Client: What surface does this nanobody cover on its target, a DUF2283 domain-containing protein?

Target: MNIEYDSDVDALYLRLAEGEIVESDSIEPNVVYDYAADDRVIGVELLRVSANLPGLAVRAFPFRSLEQQVEFMRFLEAIADTDLQAKLAFARQILQNQQALLQSA

Starting nanobody: DVQLVESGGGLVQPGGSLRLSCAASESIFSRVSMAWYRQGPGEQRELVAVIVSSGTTLYADSVKGRFTISRDNAKNMVYLLMSNLRPEDTAVYYCNRRRGEPWGQGTQVTVSS

Consultant: It covers several strands and adjoining loops, where the target's hydrophobic V9, V22, V32 and L47 lie among acidic residues such as D8, E20 and E45. Numbering runs sequentially along each chain, with no antibody scheme. All structures and binding effects here are computed, so treat them as plausible estimates rather than measurements.

Client: Call the best design so far the parent. In its CDR2, L58 rests against target L47. Say what L58Y does to the interaction.

Consultant: It is predicted to loosen it, and no reliable bound arrangement emerges. The aromatic ring may be too bulky for this spot.

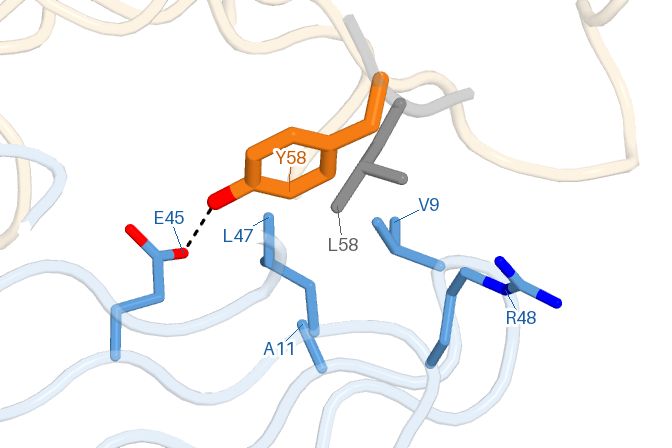
L58Y near target V9, A11 and L47, with the old side chain gray, the new one orange and target residues blue. These views use one predicted model apiece and draw its polar contacts as dashes; the text counts only contacts that most of the models share.

Client: The binder's V52, in CDR2, packs against target V32. Relative to the parent, is V52L a tighter or a looser binder?

Consultant: Looser, by prediction, with its placement uncertain. Leucine is still hydrophobic but reaches farther, which suggests a contact with little spare room.

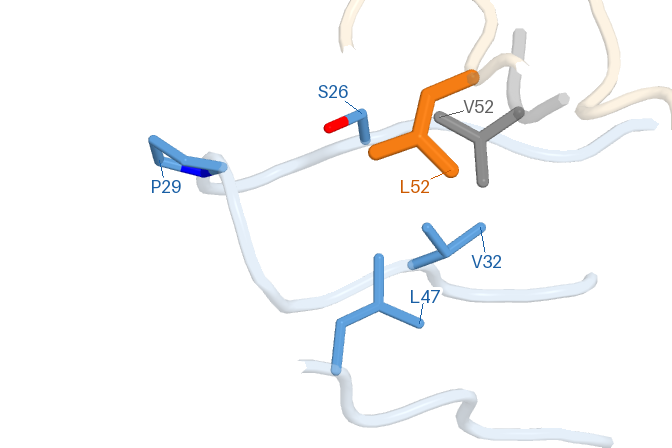
V52L beside target S26, P29, V32 and L47.

Client: Y59 in CDR2 only grazes target D8 and V9. Does Y59F make this a better binder?

Consultant: No, predicted binding is about the same. Phenylalanine brushes the same residues, so the hydroxyl probably contributes little. The parent keeps tyrosine.

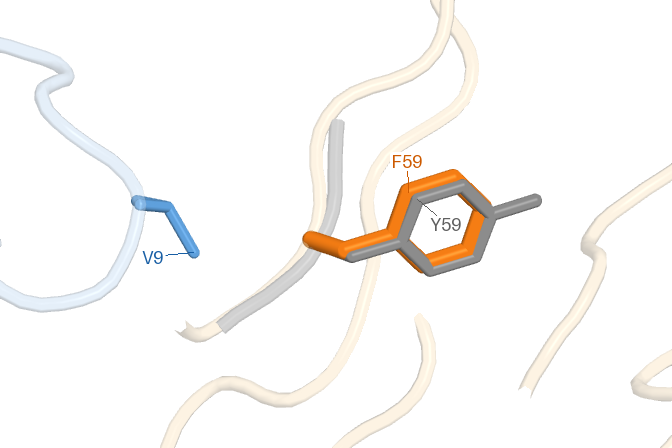
Y59F next to target V9.

Client: R31 in CDR1 shares a backbone-to-backbone hydrogen bond with target S24. What does R31W do to the interaction?

Consultant: It weakens the modelled interaction, leaving no dependable pose. Tryptophan could in principle make the same backbone bond, so that contact doesn't explain the loss.

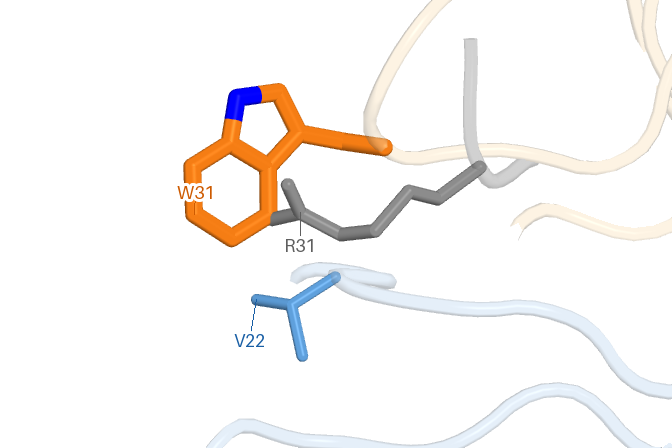
R31W alongside target V22.

Client: S53 in CDR2 hydrogen-bonds to the backbone of target S24. Is S53G tighter or looser than the parent?

Consultant: It is expected to be looser, and its contacts can't be assigned with confidence. Glycine removes the hydroxyl and makes the loop more flexible, and either could matter.

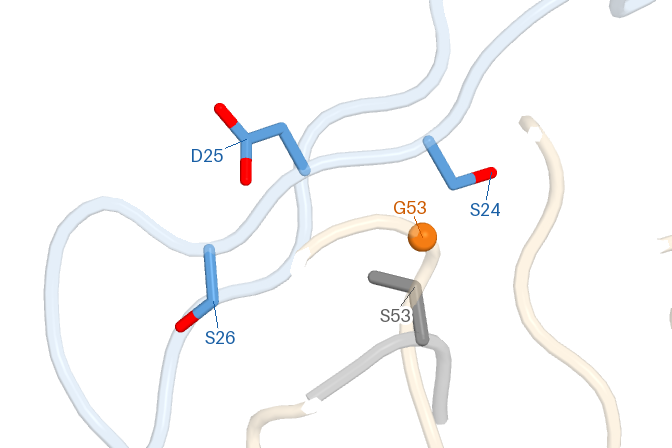
S53G with target S24, D25 and S26.

Client: R98 in CDR3 forms a salt bridge with target E45. Does R98K improve the binder?

Consultant: No, it is predicted to be worse, with no settled placement. Positive charge alone seems insufficient; arginine's reach and forked hydrogen-bonding group may be needed.

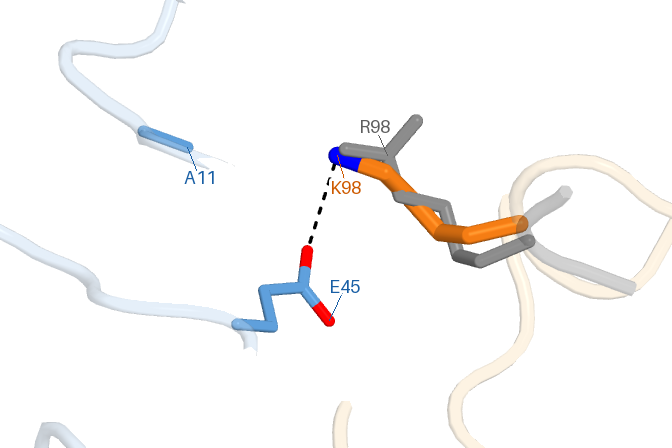
R98K near target A11 and E45.

Client: S33 in CDR1 makes only glancing contact with target S24 and V32. Say what S33T does to the interaction.

Consultant: It tightens the predicted interaction, and this design becomes the parent. The T33 backbone hydrogen-bonds to target S24. Elsewhere, binder L58 gains packing against target V9, while binder A60 and the D61 backbone gain contacts with target D8. Threonine's branched side chain may steady the local backbone and help seat the binder.

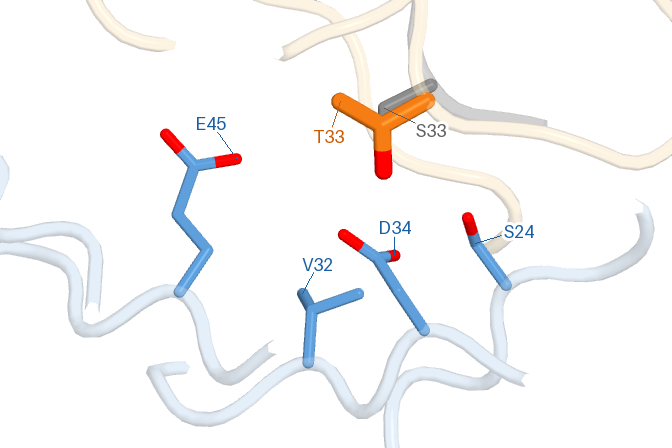
S33T among target S24, V32, D34 and E45.

Client: Back to binder V52, which sits against target V32. Relative to the new parent, is V52H tighter or looser?

Consultant: Far looser in the prediction, with no trustworthy pose. A larger, polar ring probably fits poorly in a hydrophobic contact where even leucine is disfavored.

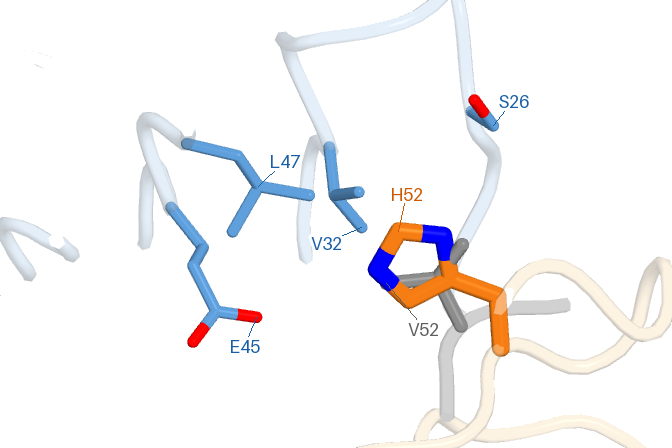
V52H with target S26, V32, E45 and L47.

Client: Binder L58 now touches target V9, A11 and L47. Does L58D make a better binder?

Consultant: No, a much worse one is predicted, and its position on the target is unresolved. Aspartate likely pays heavily for bringing a charge onto a hydrophobic patch.

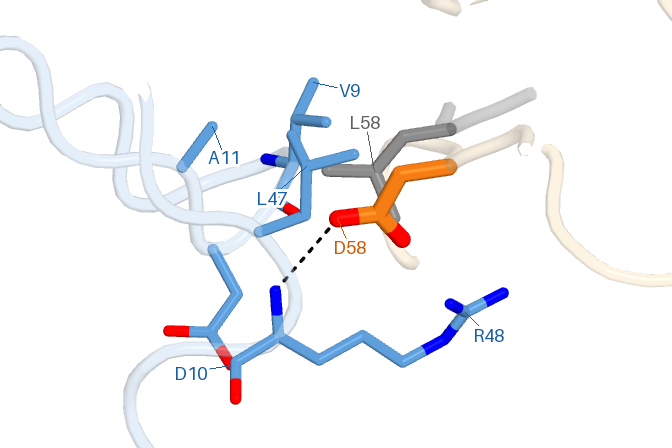
L58D near target V9, D10, A11 and L47.

Client: The binder's own V32, in CDR1, lies against target I21, V22 and E23. What does V32S do to the interaction?

Consultant: It loosens the computed interaction. Serine merely skims target S24, binder I28 leaves target V22, and binder R31 and T33 lose their backbone bonds to target S24. New salt bridges, from binder R31 and R99 to target E23 and E45 respectively, apparently don't compensate. Valine seems to anchor the loop.

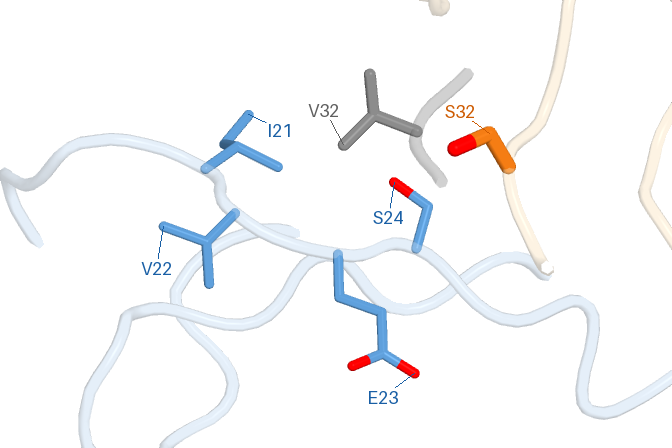
V32S beside target I21, V22, E23 and S24.

Client: Binder S53 bonds to the backbone of target S24. Is S53T a tighter or a looser binder than the parent?

Consultant: Neither; predicted affinity roughly matches, so serine stays. Threonine preserves that bond, though binder S62 loses one to target D8. Set beside the glycine result, this suggests the hydroxyl is useful.

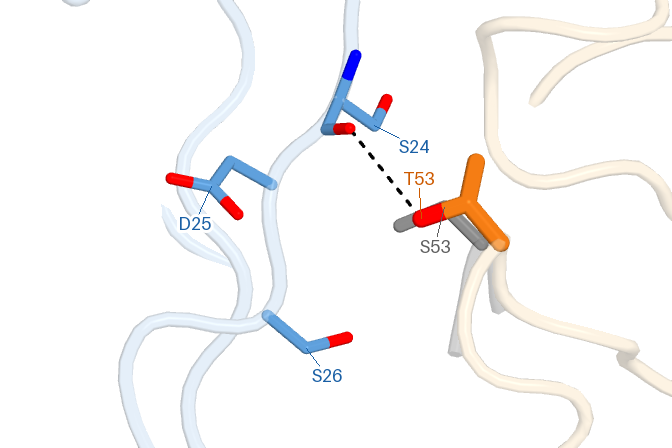
S53T alongside target S24, D25 and S26.

Client: Does L58M, replacing the leucine on target V9, A11 and L47, make a better binder?

Consultant: No, it is modelled as about equal and isn't kept. Methionine contacts target V9, L47 and R48. Binder R98 gains a salt bridge to target D6, and binder R99 to target D6 and E45, but binder A60, D61 and S62 lose contacts with target D8. These changes may offset each other.

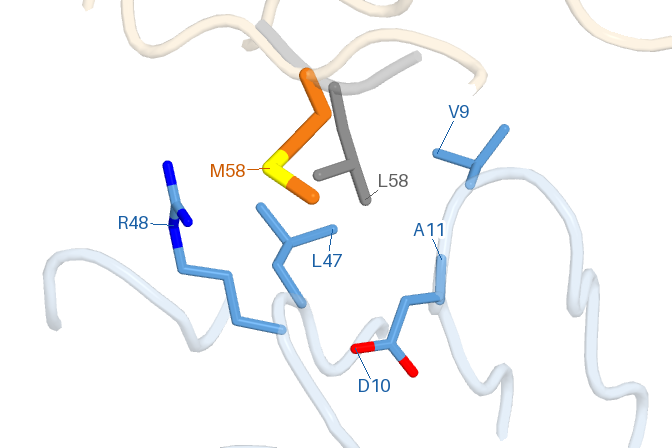
L58M with target V9, A11, L47 and R48.

Client: R99 in CDR3 forms a salt bridge with target E4 and lies against target Y13, I21 and the similarly charged R15. Say what R99H does to the interaction.

Consultant: It is predicted to tighten it, making S33T/R99H the parent. Histidine packs against target Y13 and E45 and hydrogen-bonds to that glutamate. The salt bridge goes, as do contacts from binder A60 and S62 to target D8. A compact, mostly neutral ring plausibly relieves repulsion from target R15 while still packing well.

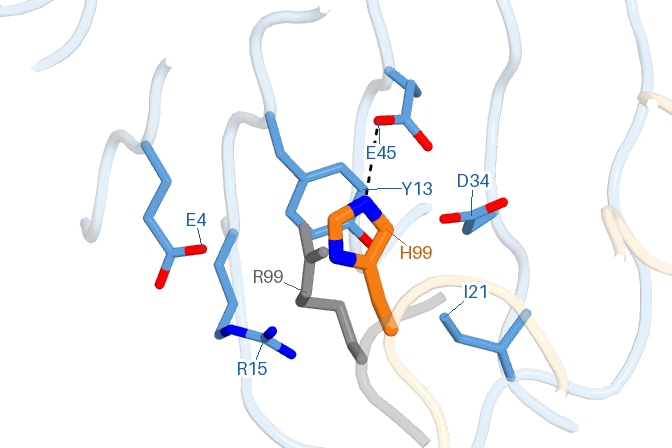
R99H among target E4, Y13, R15, I21 and E45.

Client: Binder V32 still rests on target I21, V22 and E23. Is V32E tighter or looser than this parent?

Consultant: Much looser, as modelled. Glutamate hardly reaches target I21. Binder I28 and R97 lose packing against target V22 and E20 respectively, and binder T33 loses its bond to target S24, although binder R31 gains a salt bridge to target E23. As with serine, the hydrophobic anchor is gone, and a negative charge near the target's acids probably adds to the cost.

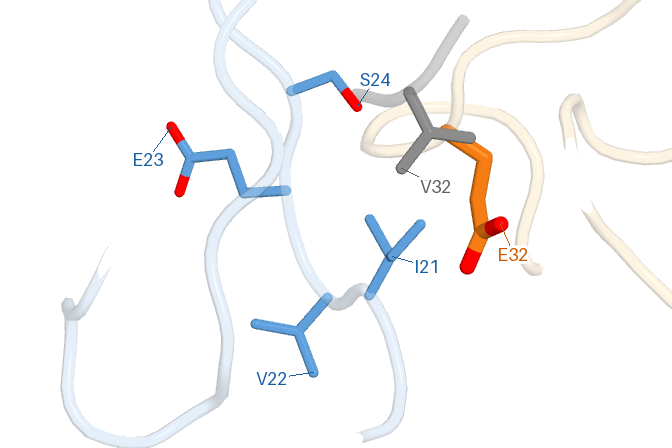
V32E next to target I21, V22, E23 and S24.

Client: T56 in CDR2 lightly brushes target P29 and L47. Does T56L improve the binder?

Consultant: No, expected binding is essentially unchanged, and threonine stays. Leucine only grazes target P29, N30 and L47, while the backbone of binder H99 gains a bond to target R15. The position may be too peripheral to reward extra hydrophobic surface.

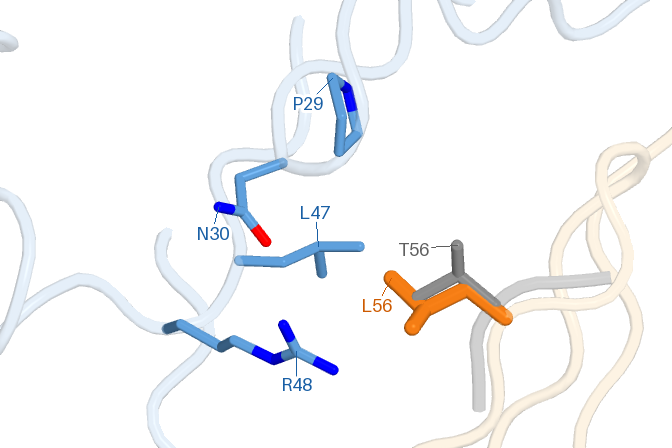
T56L near target P29, N30 and L47.

Client: R97 in CDR3 packs against target E20, forms a salt bridge with it, and bonds to the backbone of target I21. What does R97Q do to the interaction?

Consultant: It loosens the predicted interaction. Glutamine keeps the bond to target I21 but gives up target E20, and binder T33 loses its bond to target S24. The charge pairing appears to matter.

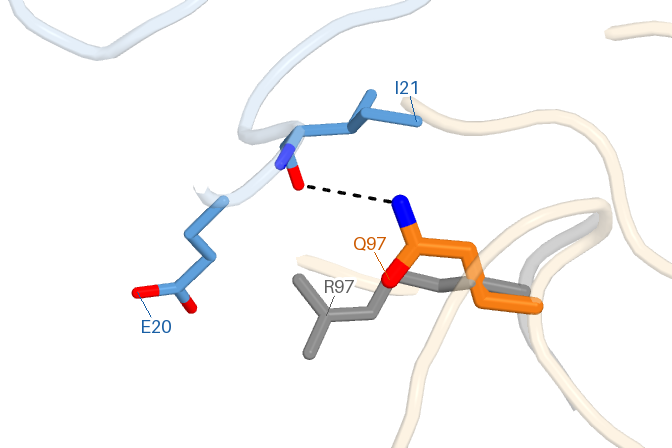
R97Q beside target E20 and I21.

Client: In this parent, binder L58 leans on target L47. Is L58R a tighter or a looser binder?

Consultant: Looser, by prediction. Arginine hydrogen-bonds to target N30 and packs against target L47 and R48, but that puts two positive charges close together. Their repulsion may outweigh the added contacts.

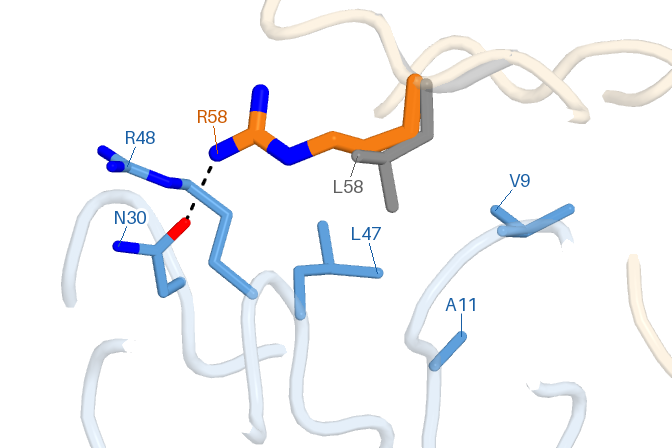
L58R with target V9, N30, L47 and R48.

Client: Does L58P, replacing that same leucine on target L47, make a better binder?

Consultant: Yes, it is predicted to, and the mutation is carried forward. Proline packs against both target V9 and L47. Binder S53 trades its bond to target S24 for bonds to the backbone and side chain of target S26, which the backbone of binder S54 also engages. The small, rigid ring may shape CDR2 to fit this strand.

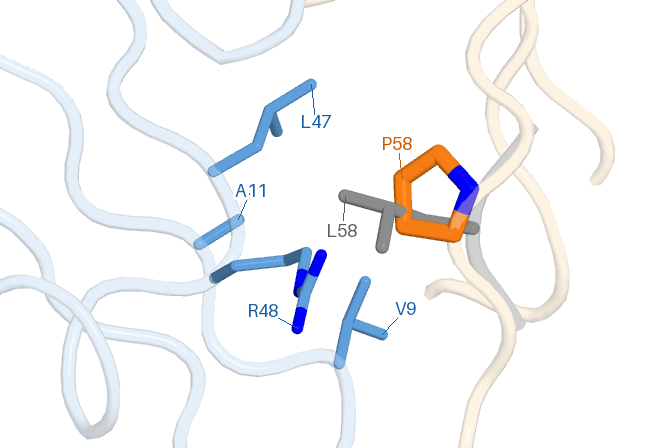
L58P near target V9, A11, L47 and R48.

Client: S54 in CDR2 now bonds through its backbone to target S26. Say what S54D does to the interaction.

Consultant: Nothing notable; the predicted interaction holds, and the parent stays. Aspartate touches and hydrogen-bonds to target S26, but binder S53 loses a bond to that residue and binder T56 loses one to the backbone of target P29. It looks like an even trade.

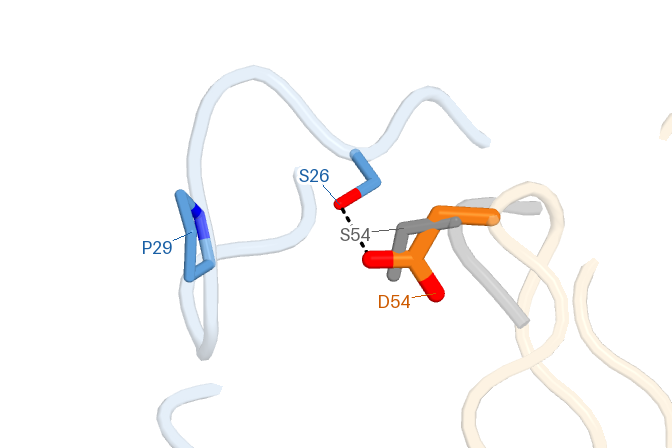
S54D alongside target S26 and P29.

Client: Which design comes out best overall?

Consultant: S33T/L58P/R99H. It is predicted to bind far better than the starting nanobody, with moderate confidence in the modelled interface.

Its sequence: DVQLVESGGGLVQPGGSLRLSCAASESIFSRVTMAWYRQGPGEQRELVAVIVSSGTTPYADSVKGRFTISRDNAKNMVYLLMSNLRPEDTAVYYCNRRHGEPWGQGTQVTVSS

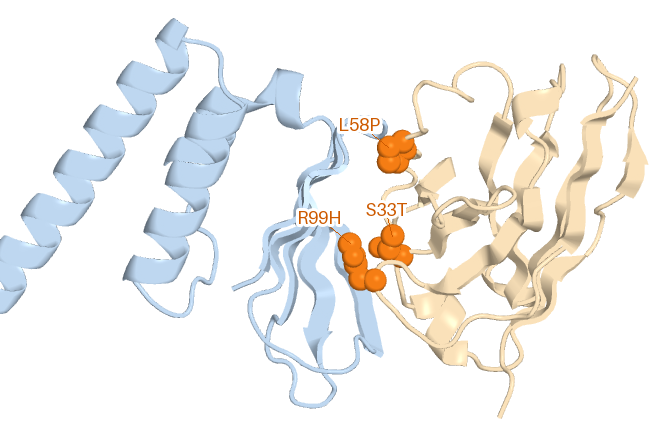
The whole final complex, with the target pale blue, the binder pale orange and the side chains of S33T/L58P/R99H as orange spheres.

Client: So what does this target want from a binder?

Consultant: The predictions favor compact hydrophobic side chains: binder V32, with I28, against target V22; binder V52 on target V32; and binder P58 on target V9 and L47, with the binder's framework L47 also covering target V9. They favor hydrogen bonds to target S24 and S26, through the backbones of binder R31, T33 and S54 and a hydroxyl at binder position 53. In CDR3, they prefer arginines at 97 and 98 to pair with target E20 and E45, and histidine over arginine at 99, near target Y13 and R15.

Binder positions 54, 56 and 59 each tolerate the one mutation tried, without predicted gain. The changes to avoid in the binder are larger side chains at 52, polar or acidic ones at 32, charge or tyrosine at 58, tryptophan at 31, glycine at 53, glutamine at 97 and lysine at 98.